# A minibinder against a Sphingomonas thermonuclease family protein

The target is a thermonuclease family protein from Sphingomonas, possibly a single domain of it. The site combines an exposed strand edge, a neighboring hydrophobic patch, and a stretch of short helix and loop. The binder is a 70-residue miniprotein that approaches it with two helices and a short intervening strand.

Target sequence: MRVIDGDTFDIDGERVRIWGIDAPDKPEAMKRAAGRRAAAIIEQEGLTCSTSLAANVALRTGKMCPSSLTSYGRKNAQCRLNRTGEDFGNRMIREGFAVSYKRYDCGFYDELMSKAKLTRSGLWRSYPAQMAKLAELRSRSAKGRY

Starting binder sequence: MRFIRTPEARRAYRDFIRALREFLHFLRNAGKPLSVPGTEGERRAIIRRDFREQRRALRFFLRRFLRSLR

The two are predicted to dock like this:
């Protein structure tokens, strides 16, 4: 397994993008912090990715969110930690190493992200302005922005 | 579908078709999960959980679509 950043990994020659979250890709120190935490969690607890998207999001929100079964060279996936069954995106959000990607998550992570921000978890403590900027960027409407 | 006339029914149909597509995609890949690291038992438990959630979601959107036709 190779960690590209906090929301993107190479597993068995397949590039997996974690659905519904965005980990920082700049500045480099923030990117590395999120990537290191992701790697540590996966190493300690194990990770299993289905290629299915967002079923529990659909049940929680009552609507199907935008999904991509594949994007160029990678899968958008929901992955679970083997030890606990916890959604990996959930773990990264609640520990403060990713933000909700509102274009894709239909608000699924909103409450959890708000709590991580309020408790100053992870990068909300060490890079508060940069995390706020990232969260704002990813809170914008589904006008076709990445 | 000609009997799908209201905006609500069209949205419910679209959401059901998306849910069906997600379920079928899951079934195609459930035999080959990407995993790091874990036992076969752990991987199977995760896949069974995901199957149940996918089935619940599909059932939910099917019911909502059928209701929208009344």
């Amino acid at each position: 397994m190779r960690v590209i950043d906090g929301d993107t990994f190479d597993i068995d020659g397949e590039r997996v993008r974690i659905w519904g979250i965005d980990a920082p890709d700049k500045p480099e120190a923030m990117k590395r912090a999120a990537g290191r935490r992701a790697a540590a969690i996966i190493e300690q607890e194990g990770l299993t990715c289905s290629t299915s998207l967002a079923a529990n999001v659909a049940l929680r929100t009552g609507k199907m969110c935008p999904s991509s079964l594949t994007s160029y060279g990678r899968k958008n996936a929901q992955c679970r930690l083997n030890r606990t069954g916890e959604d990996f995106g959930n773990r990264m959000i609640r520990e403060g190493f990713a933000v909700s990607y509102k274009r894709y998550d239909c608000g699924f992570y909103d409450e959890l992200m708000s709590k991580a921000k309020l408790t100053r978890s992870g990068l909300w403590r060490s890079y508060p302005a940069q995390m706020a900027k990232l969260a704002e960027l990813r809170s914008r409407s589904a006008k076709g922005r990445y | 579908m000609r009997f799908i006339r209201t905006p609500e029914a069209r949205r419910a149909y679209r959401d059901f078709i998306r849910a069906l597509r997600e379920f079928l995609h899951f079934l195609r890949n459930a035999g080959k999960p990407l995993s790091v690291p874990g036992t076969e038992g752990e991987r199977r438990a995760i896949i069974r959980r995901d199957f149940r959630e996918q089935r619940r979601a599909l059932r939910f959107f099917l019911r909502r679509f059928l209701r929208s036709l009344r």

All structures and effects on binding described here come from prediction, and none from laboratory measurement. Each candidate adds mutations to the running best, initially the starting binder, and is compared with it. Mutations always refer to the binder.

## The second helix and the strand

The first candidate, I46→V with Q54→H, ranks worse. In the starting binder's second helix, I46 packs against target T48 and R80, while Q54 hydrogen-bonds to target S52 and touches A55. The candidate cannot be placed reliably on the target, so there are no new contacts to explain the result.

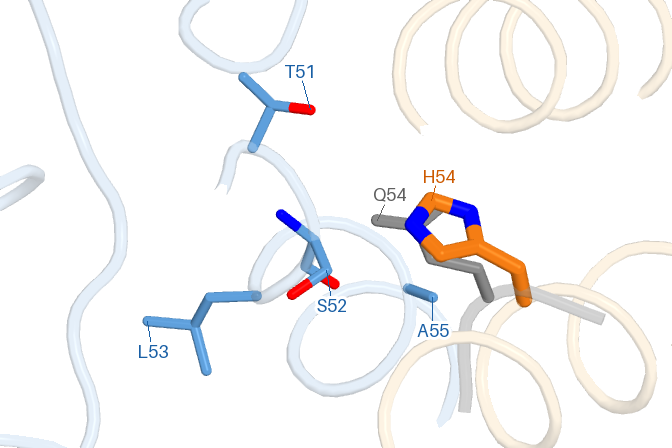
Q54→H near target T51, S52, L53 and A55, with the old side chain in gray, the new one in orange and target residues in blue. Dashes in these pictures mark polar contacts in a single prediction; the description keeps to bonds found in a majority of the models.

With L34→I, S35→T, D50→M and F61→M, the modelled interface improves, and this candidate becomes the running best. On the binder strand, I34 keeps its backbone pairing with target C49 and packs against I11 and V16 instead of I11 and E14, a more hydrophobic setting. Binder T35 trades hydrogen bonds for packing on target T48. Binder M50 gives up a hydrogen bond to target S50 and a salt bridge to R80 but packs against both, while binder M61 stays on target M64. Nonpolar contact may compensate for the lost polar bonds, although no single mutation can be credited.

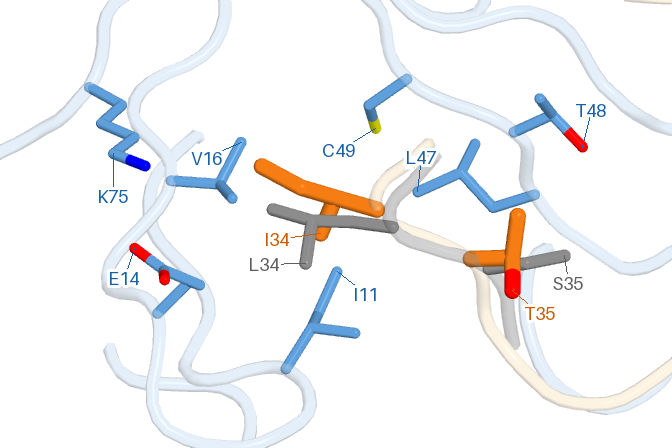
L34→I and S35→T beside target I11, E14, V16, L47, T48 and C49.

## The helical faces and the hydrophobic patch

Combining R18→F, A19→L, E53→M and F60→N is computed to be unfavorable. In the first helix, F18 moves from target M64 to A54 and L69, and the larger L19 reaches target A54 and A55. In the second, M53 loses the salt bridge to target R80, and N60 only grazes target L59. Binder H25 and F26 also lose packing on target S52, suggesting that added bulk disturbs the first helix.

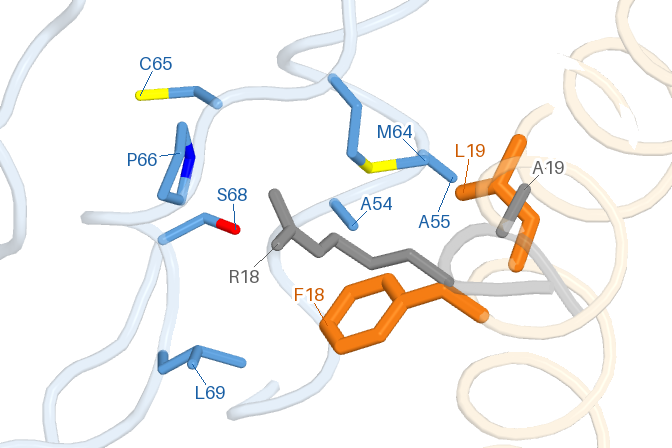
R18→F and A19→L near target A54, A55, M64 and L69.

The candidate carrying V36→I, R56→A and F60→Y ranks about the same and is not retained. Binder I36 meets the same hydrophobic target residues as valine: M1, I11, I42 and L47. Binder A56 still touches target L59, while Y60 keeps target G62 but leaves L59. The patch appears to accommodate an extra methyl group without evident benefit.

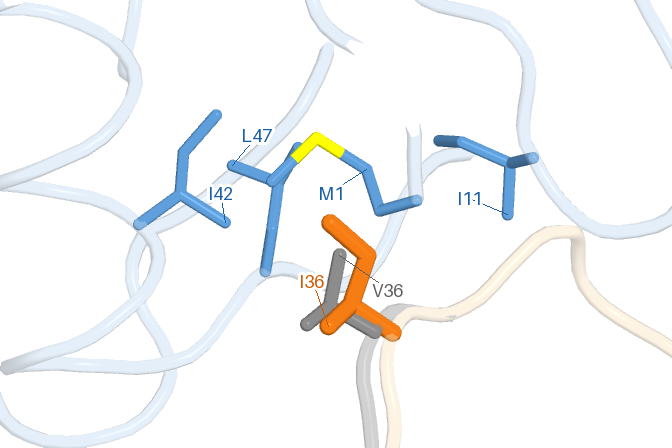
V36→I among target M1, I11, I42 and L47.

A19→L, F26→A and I46→Q together are predicted to destabilize the complex. Binder L19 again reaches target A54, and Q46 keeps target T48 and R80 but loses N82. Binder F26 lies against target S50 and S52, whereas alanine scarcely reaches S52. Removing the ring plausibly leaves these small serines uncovered.

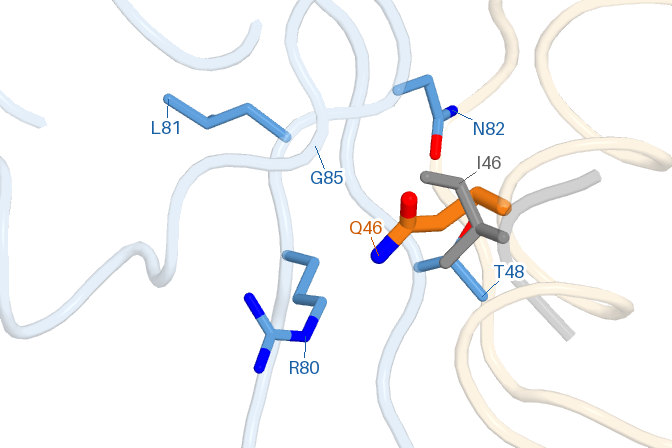
I46→Q near target T48, R80 and N82.

The modelled interface deteriorates with F26→N, I47→F and F60→Y. Binder N26 hydrogen-bonds to target S52 but no longer covers S50, and F47 loses the isoleucine's contact with target T48. Binder Y60, which again touches only target G62, has already appeared in a neutral candidate, so the other two mutations are likelier causes.

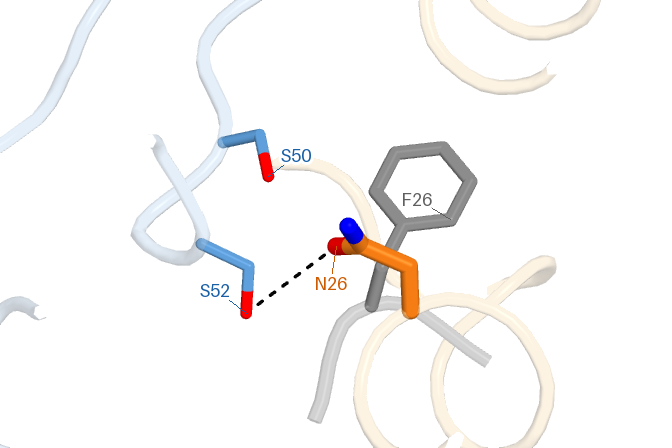
F26→N beside target S50 and S52.

The pair R2→A and F60→L is predicted to bind more tightly and is carried forward. Binder position 2 has no persistent target contact before or after, and L60 only brushes target L59 and G62, where phenylalanine packs. Elsewhere, binder R18 gains target P66 and binder E53 gains target L59, but other contacts disappear. The contacts do not clearly explain the gain.

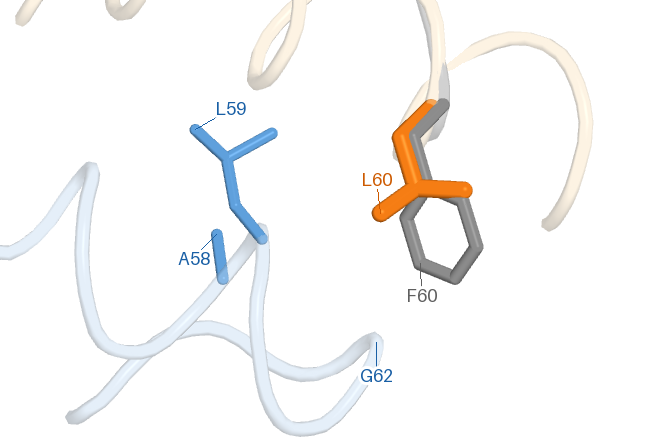
F60→L near target A58, L59 and G62.

The set F26→E, E42→Q, E53→V and A57→L ranks far worse. Binder E26 replaces ring packing with hydrogen bonds to target S50 and S52, and Q42 adds bonds to the target backbone at N82 and R83. Binder V53 loses the salt bridge to target R80. Binder L57 extends to target A58 and M64, while binder D15 and A19 lose contacts with M64, as though the leucine crowds them out.

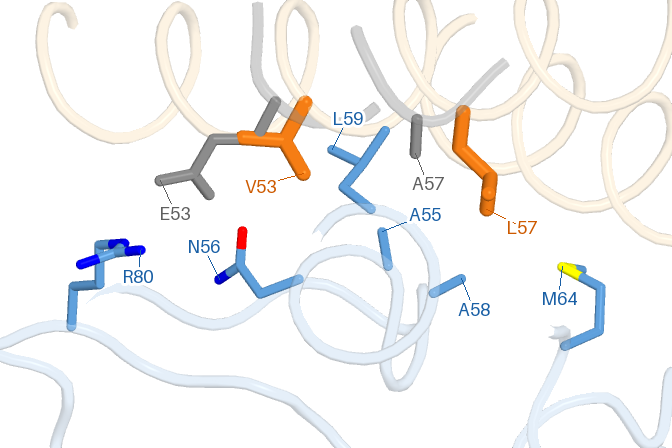
A57→L and E53→V near target A55, A58, L59, M64 and R80.

R18→D, E53→D and Q54→H are jointly computed to be favorable, giving a new running best. Binder D18 keeps target M64 and L69 but releases P66. Binder D53 exchanges the salt bridge to target R80 for a hydrogen bond to N56, and H54 hydrogen-bonds to target S52, which glutamine here only skims. Binder E22 and H25 also settle against target T70. Q54→H appears in the first, poorer candidate too, so its effect probably depends on the accompanying residues.

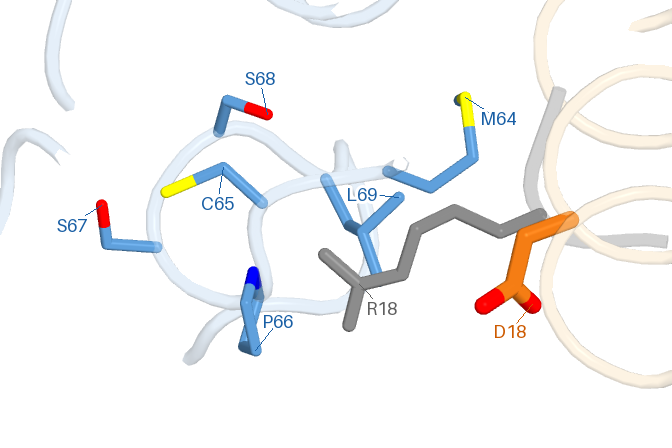
R18→D near target M64, P66 and L69.

## Around the target's M64 loop

With T35→S, H54→E, L60→R and M61→Y, the complex is predicted to be strongly destabilized. New hydrogen bonds join binder S35 to target T48, and binder R60 and Y61 to the target backbone at A58 and C65. However, binder E54 lacks the bond to target S52, and binder D15 and D18 lose target M64. The bulkier tyrosine may displace the first helix from this loop.

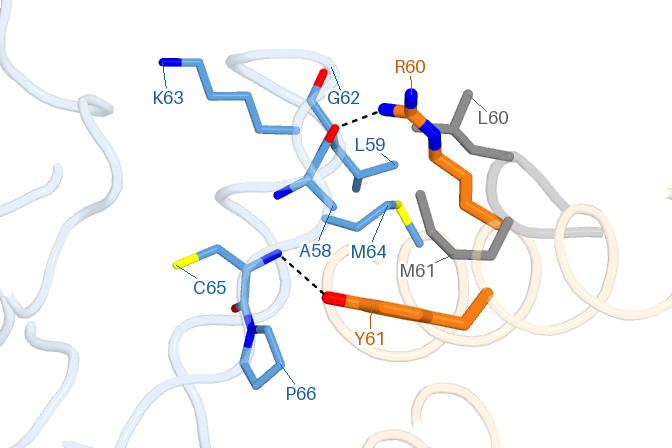
M61→Y and L60→R beside target A58, L59, K63, M64 and C65.

The candidate with D15→Q, A19→K and I46→G also ranks far worse. In the running best, D15 and A19 both touch target M64, and I46 covers target T48 and R80. No dependable complex emerges. Lysine may be too large for its place, and glycine removes packing and tends to weaken helices, but both explanations are conjecture.

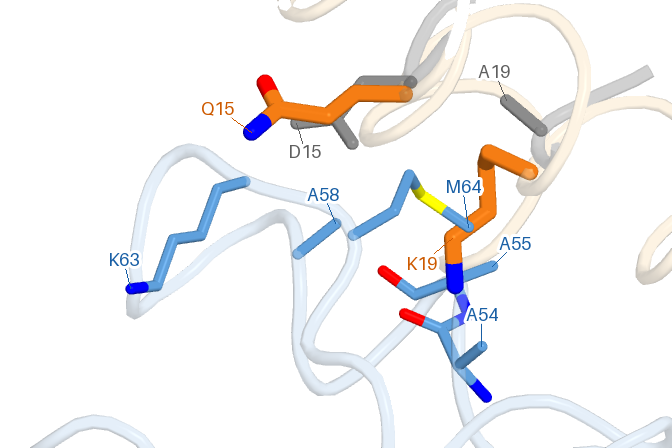
D15→Q and A19→K, overlaid on the earlier design's pose, near target A54, A55, K63 and M64.

D15→L, H25→T, F26→Q and M61→Q make the modelled interface deteriorate sharply. They replace binder side chains touching target M64, T70 and S52, including the aspartate that hydrogen-bonds to the M64 backbone, a bond leucine's side chain cannot make. With the binder's placement uncertain, the individual effects remain unresolved.

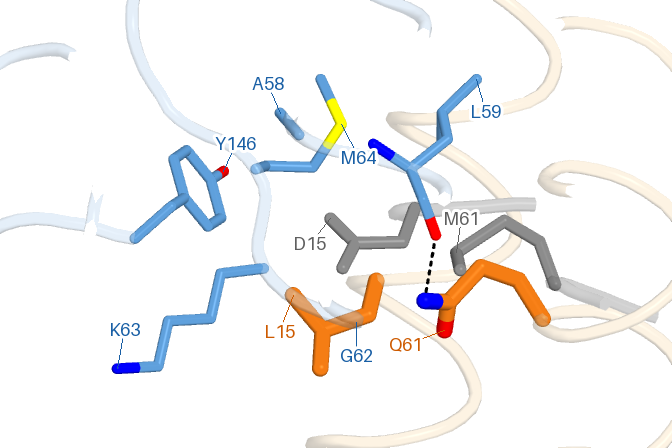
M61→Q and D15→L near target G62, K63 and M64.

## Along the target's strand and short helix

F26→I with R56→Y is computed to be strongly unfavorable, again without a reliable placement. In the running best, F26 only lightly contacts target S52, and R56 rests on target L59. Such modest contacts do not explain so large a loss, though the β-branched isoleucine may suit the first helix poorly.

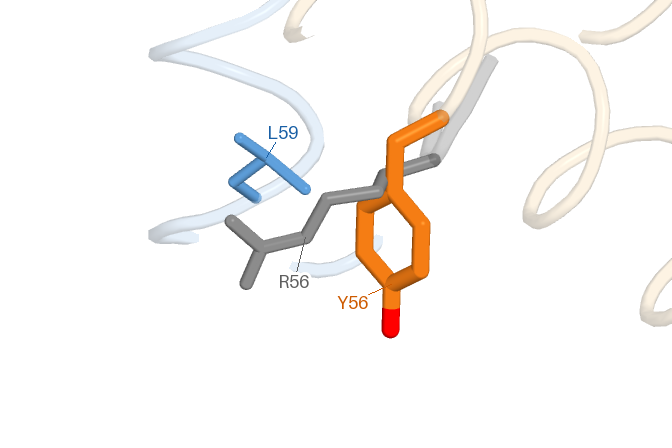
R56→Y beside target L59.

T35→E, M50→L and L60→M leave the ranking essentially unchanged, and the running best stands. Binder E35 pairs through its backbone with target C49 and packs on T51, but brings its negative charge near target E14. Binder L50 shifts from target S50 to S52, and M60 packs on target L59. Gains and penalties may cancel.

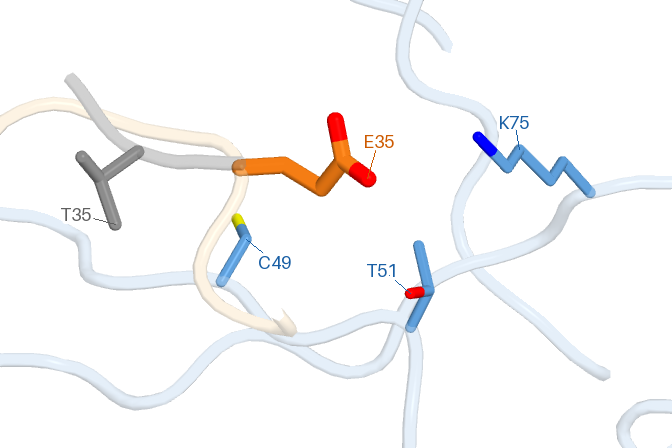
T35→E near target C49, T51 and K75, with the old binder overlaid on the new pose.

P37→G, I46→V and L58→A are predicted to stabilize the complex and pass into the running best. Binder G37 preserves a backbone hydrogen bond to target N82, V46 still packs on target T48 and R80, and binder position 58 remains without steady contact. Hydrogen bonds appear from binder H25 and F26 to target S52 and from binder T35 to target L47, although binder D15 and D53 lose theirs to target M64 and N56. A more flexible loop may let the binder settle, but no candidate tests glycine alone.

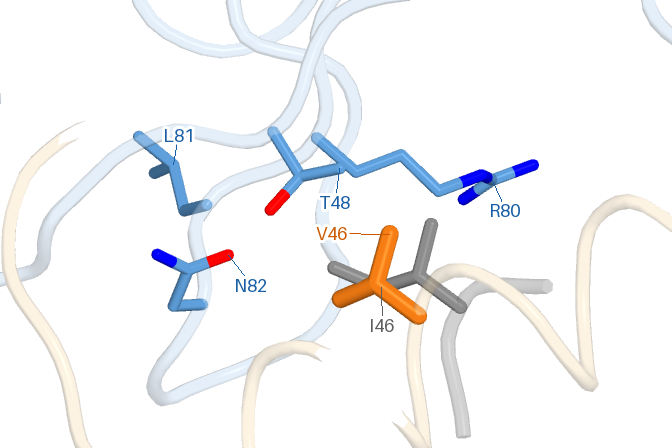
I46→V near target T48, R80 and N82.

The combination I17→R, F26→A and F51→K is predicted to bind more weakly. Binder positions 17 and 51 have no lasting target contact in either form, so any effect there may act through the binder's fold. Binder A26 loses target S52, and neighboring H25 loses its hydrogen bond to that serine, consistent with the ring supporting this region.

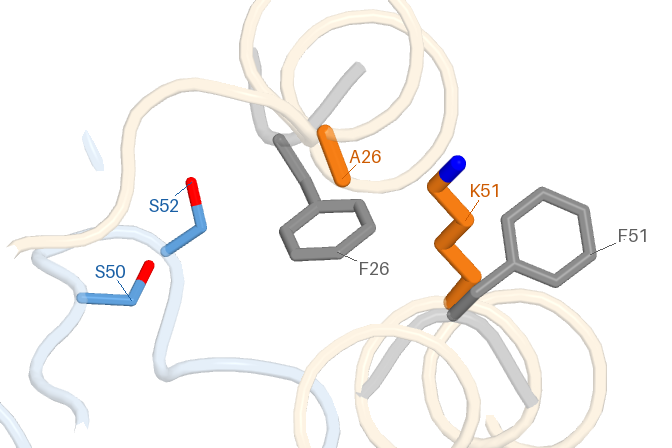
F26→A and F51→K, shown with target S50 and S52.

D15→V, I34→H and H54→F rank far worse. Binder V15 still touches target M64, and H34 keeps its backbone pairing with target C49, though it puts a polar ring against target I11. Binder F54 leaves target S52 and A55 for L53 and N56. The whole binder shifts, and its D18 and A19 lose target M64, suggesting a broader mismatch in shape.

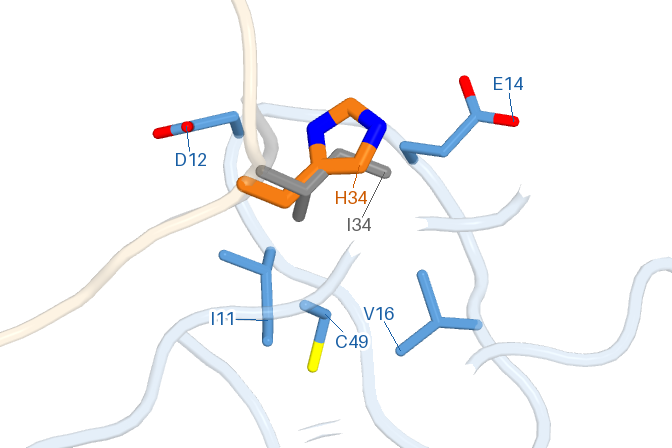
I34→H beside target I11, E14, V16 and C49.

## The assembled interface

The overall best is the candidate that introduces P37→G, I46→V and L58→A. It also inherits R2→A, R18→D, L34→I, S35→T, D50→M, E53→D, Q54→H, F60→L and F61→M. It ranks far better than the starting binder, and its interface is predicted with confidence.

Final binder sequence: MAFIRTPEARRAYRDFIDALREFLHFLRNAGKPITVGGTEGERRAVIRRMFRDHRRAARLMLRRFLRSLR

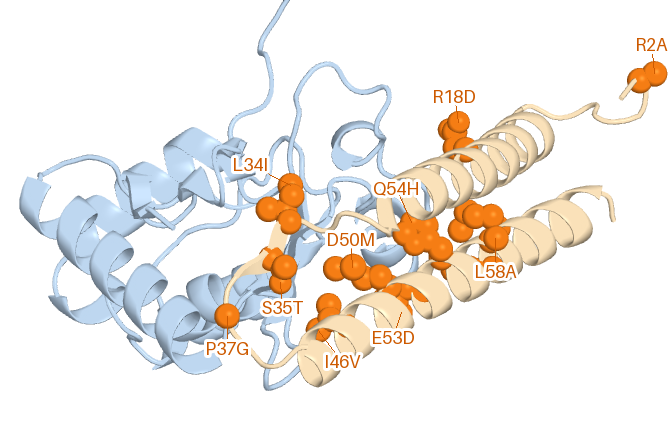
The final complex, with the target in pale blue, the binder in pale orange and side chains that differ from the start as orange spheres.

The predictions favor a binder strand that pairs with target L47 and C49, with branched aliphatic side chains at binder positions 34 and 36 covering the patch around target I11. In the first helix, they favor F26 beside target S52, since every candidate replacing it ranks worse, with binder E22 and H25 against target T70. Around target M64, they favor D15, a small A19 and a flexible, nonpolar M61 on the binder.

Along the second helix, the preferred binder residues are a branched aliphatic at 46 over target T48 and R80, methionine or leucine at 50, histidine at 54 near target S52, and alanine at 57. Position 53 favors an acid, and in the final model D53 forms a salt bridge with target R80.

The predictions argue against added bulk at binder positions 19, 57 and 61, against removing the side chain at 46, and against trading the ring at 26 for hydrogen bonds. Because every candidate carries several mutations, these preferences describe combinations more securely than individual residues.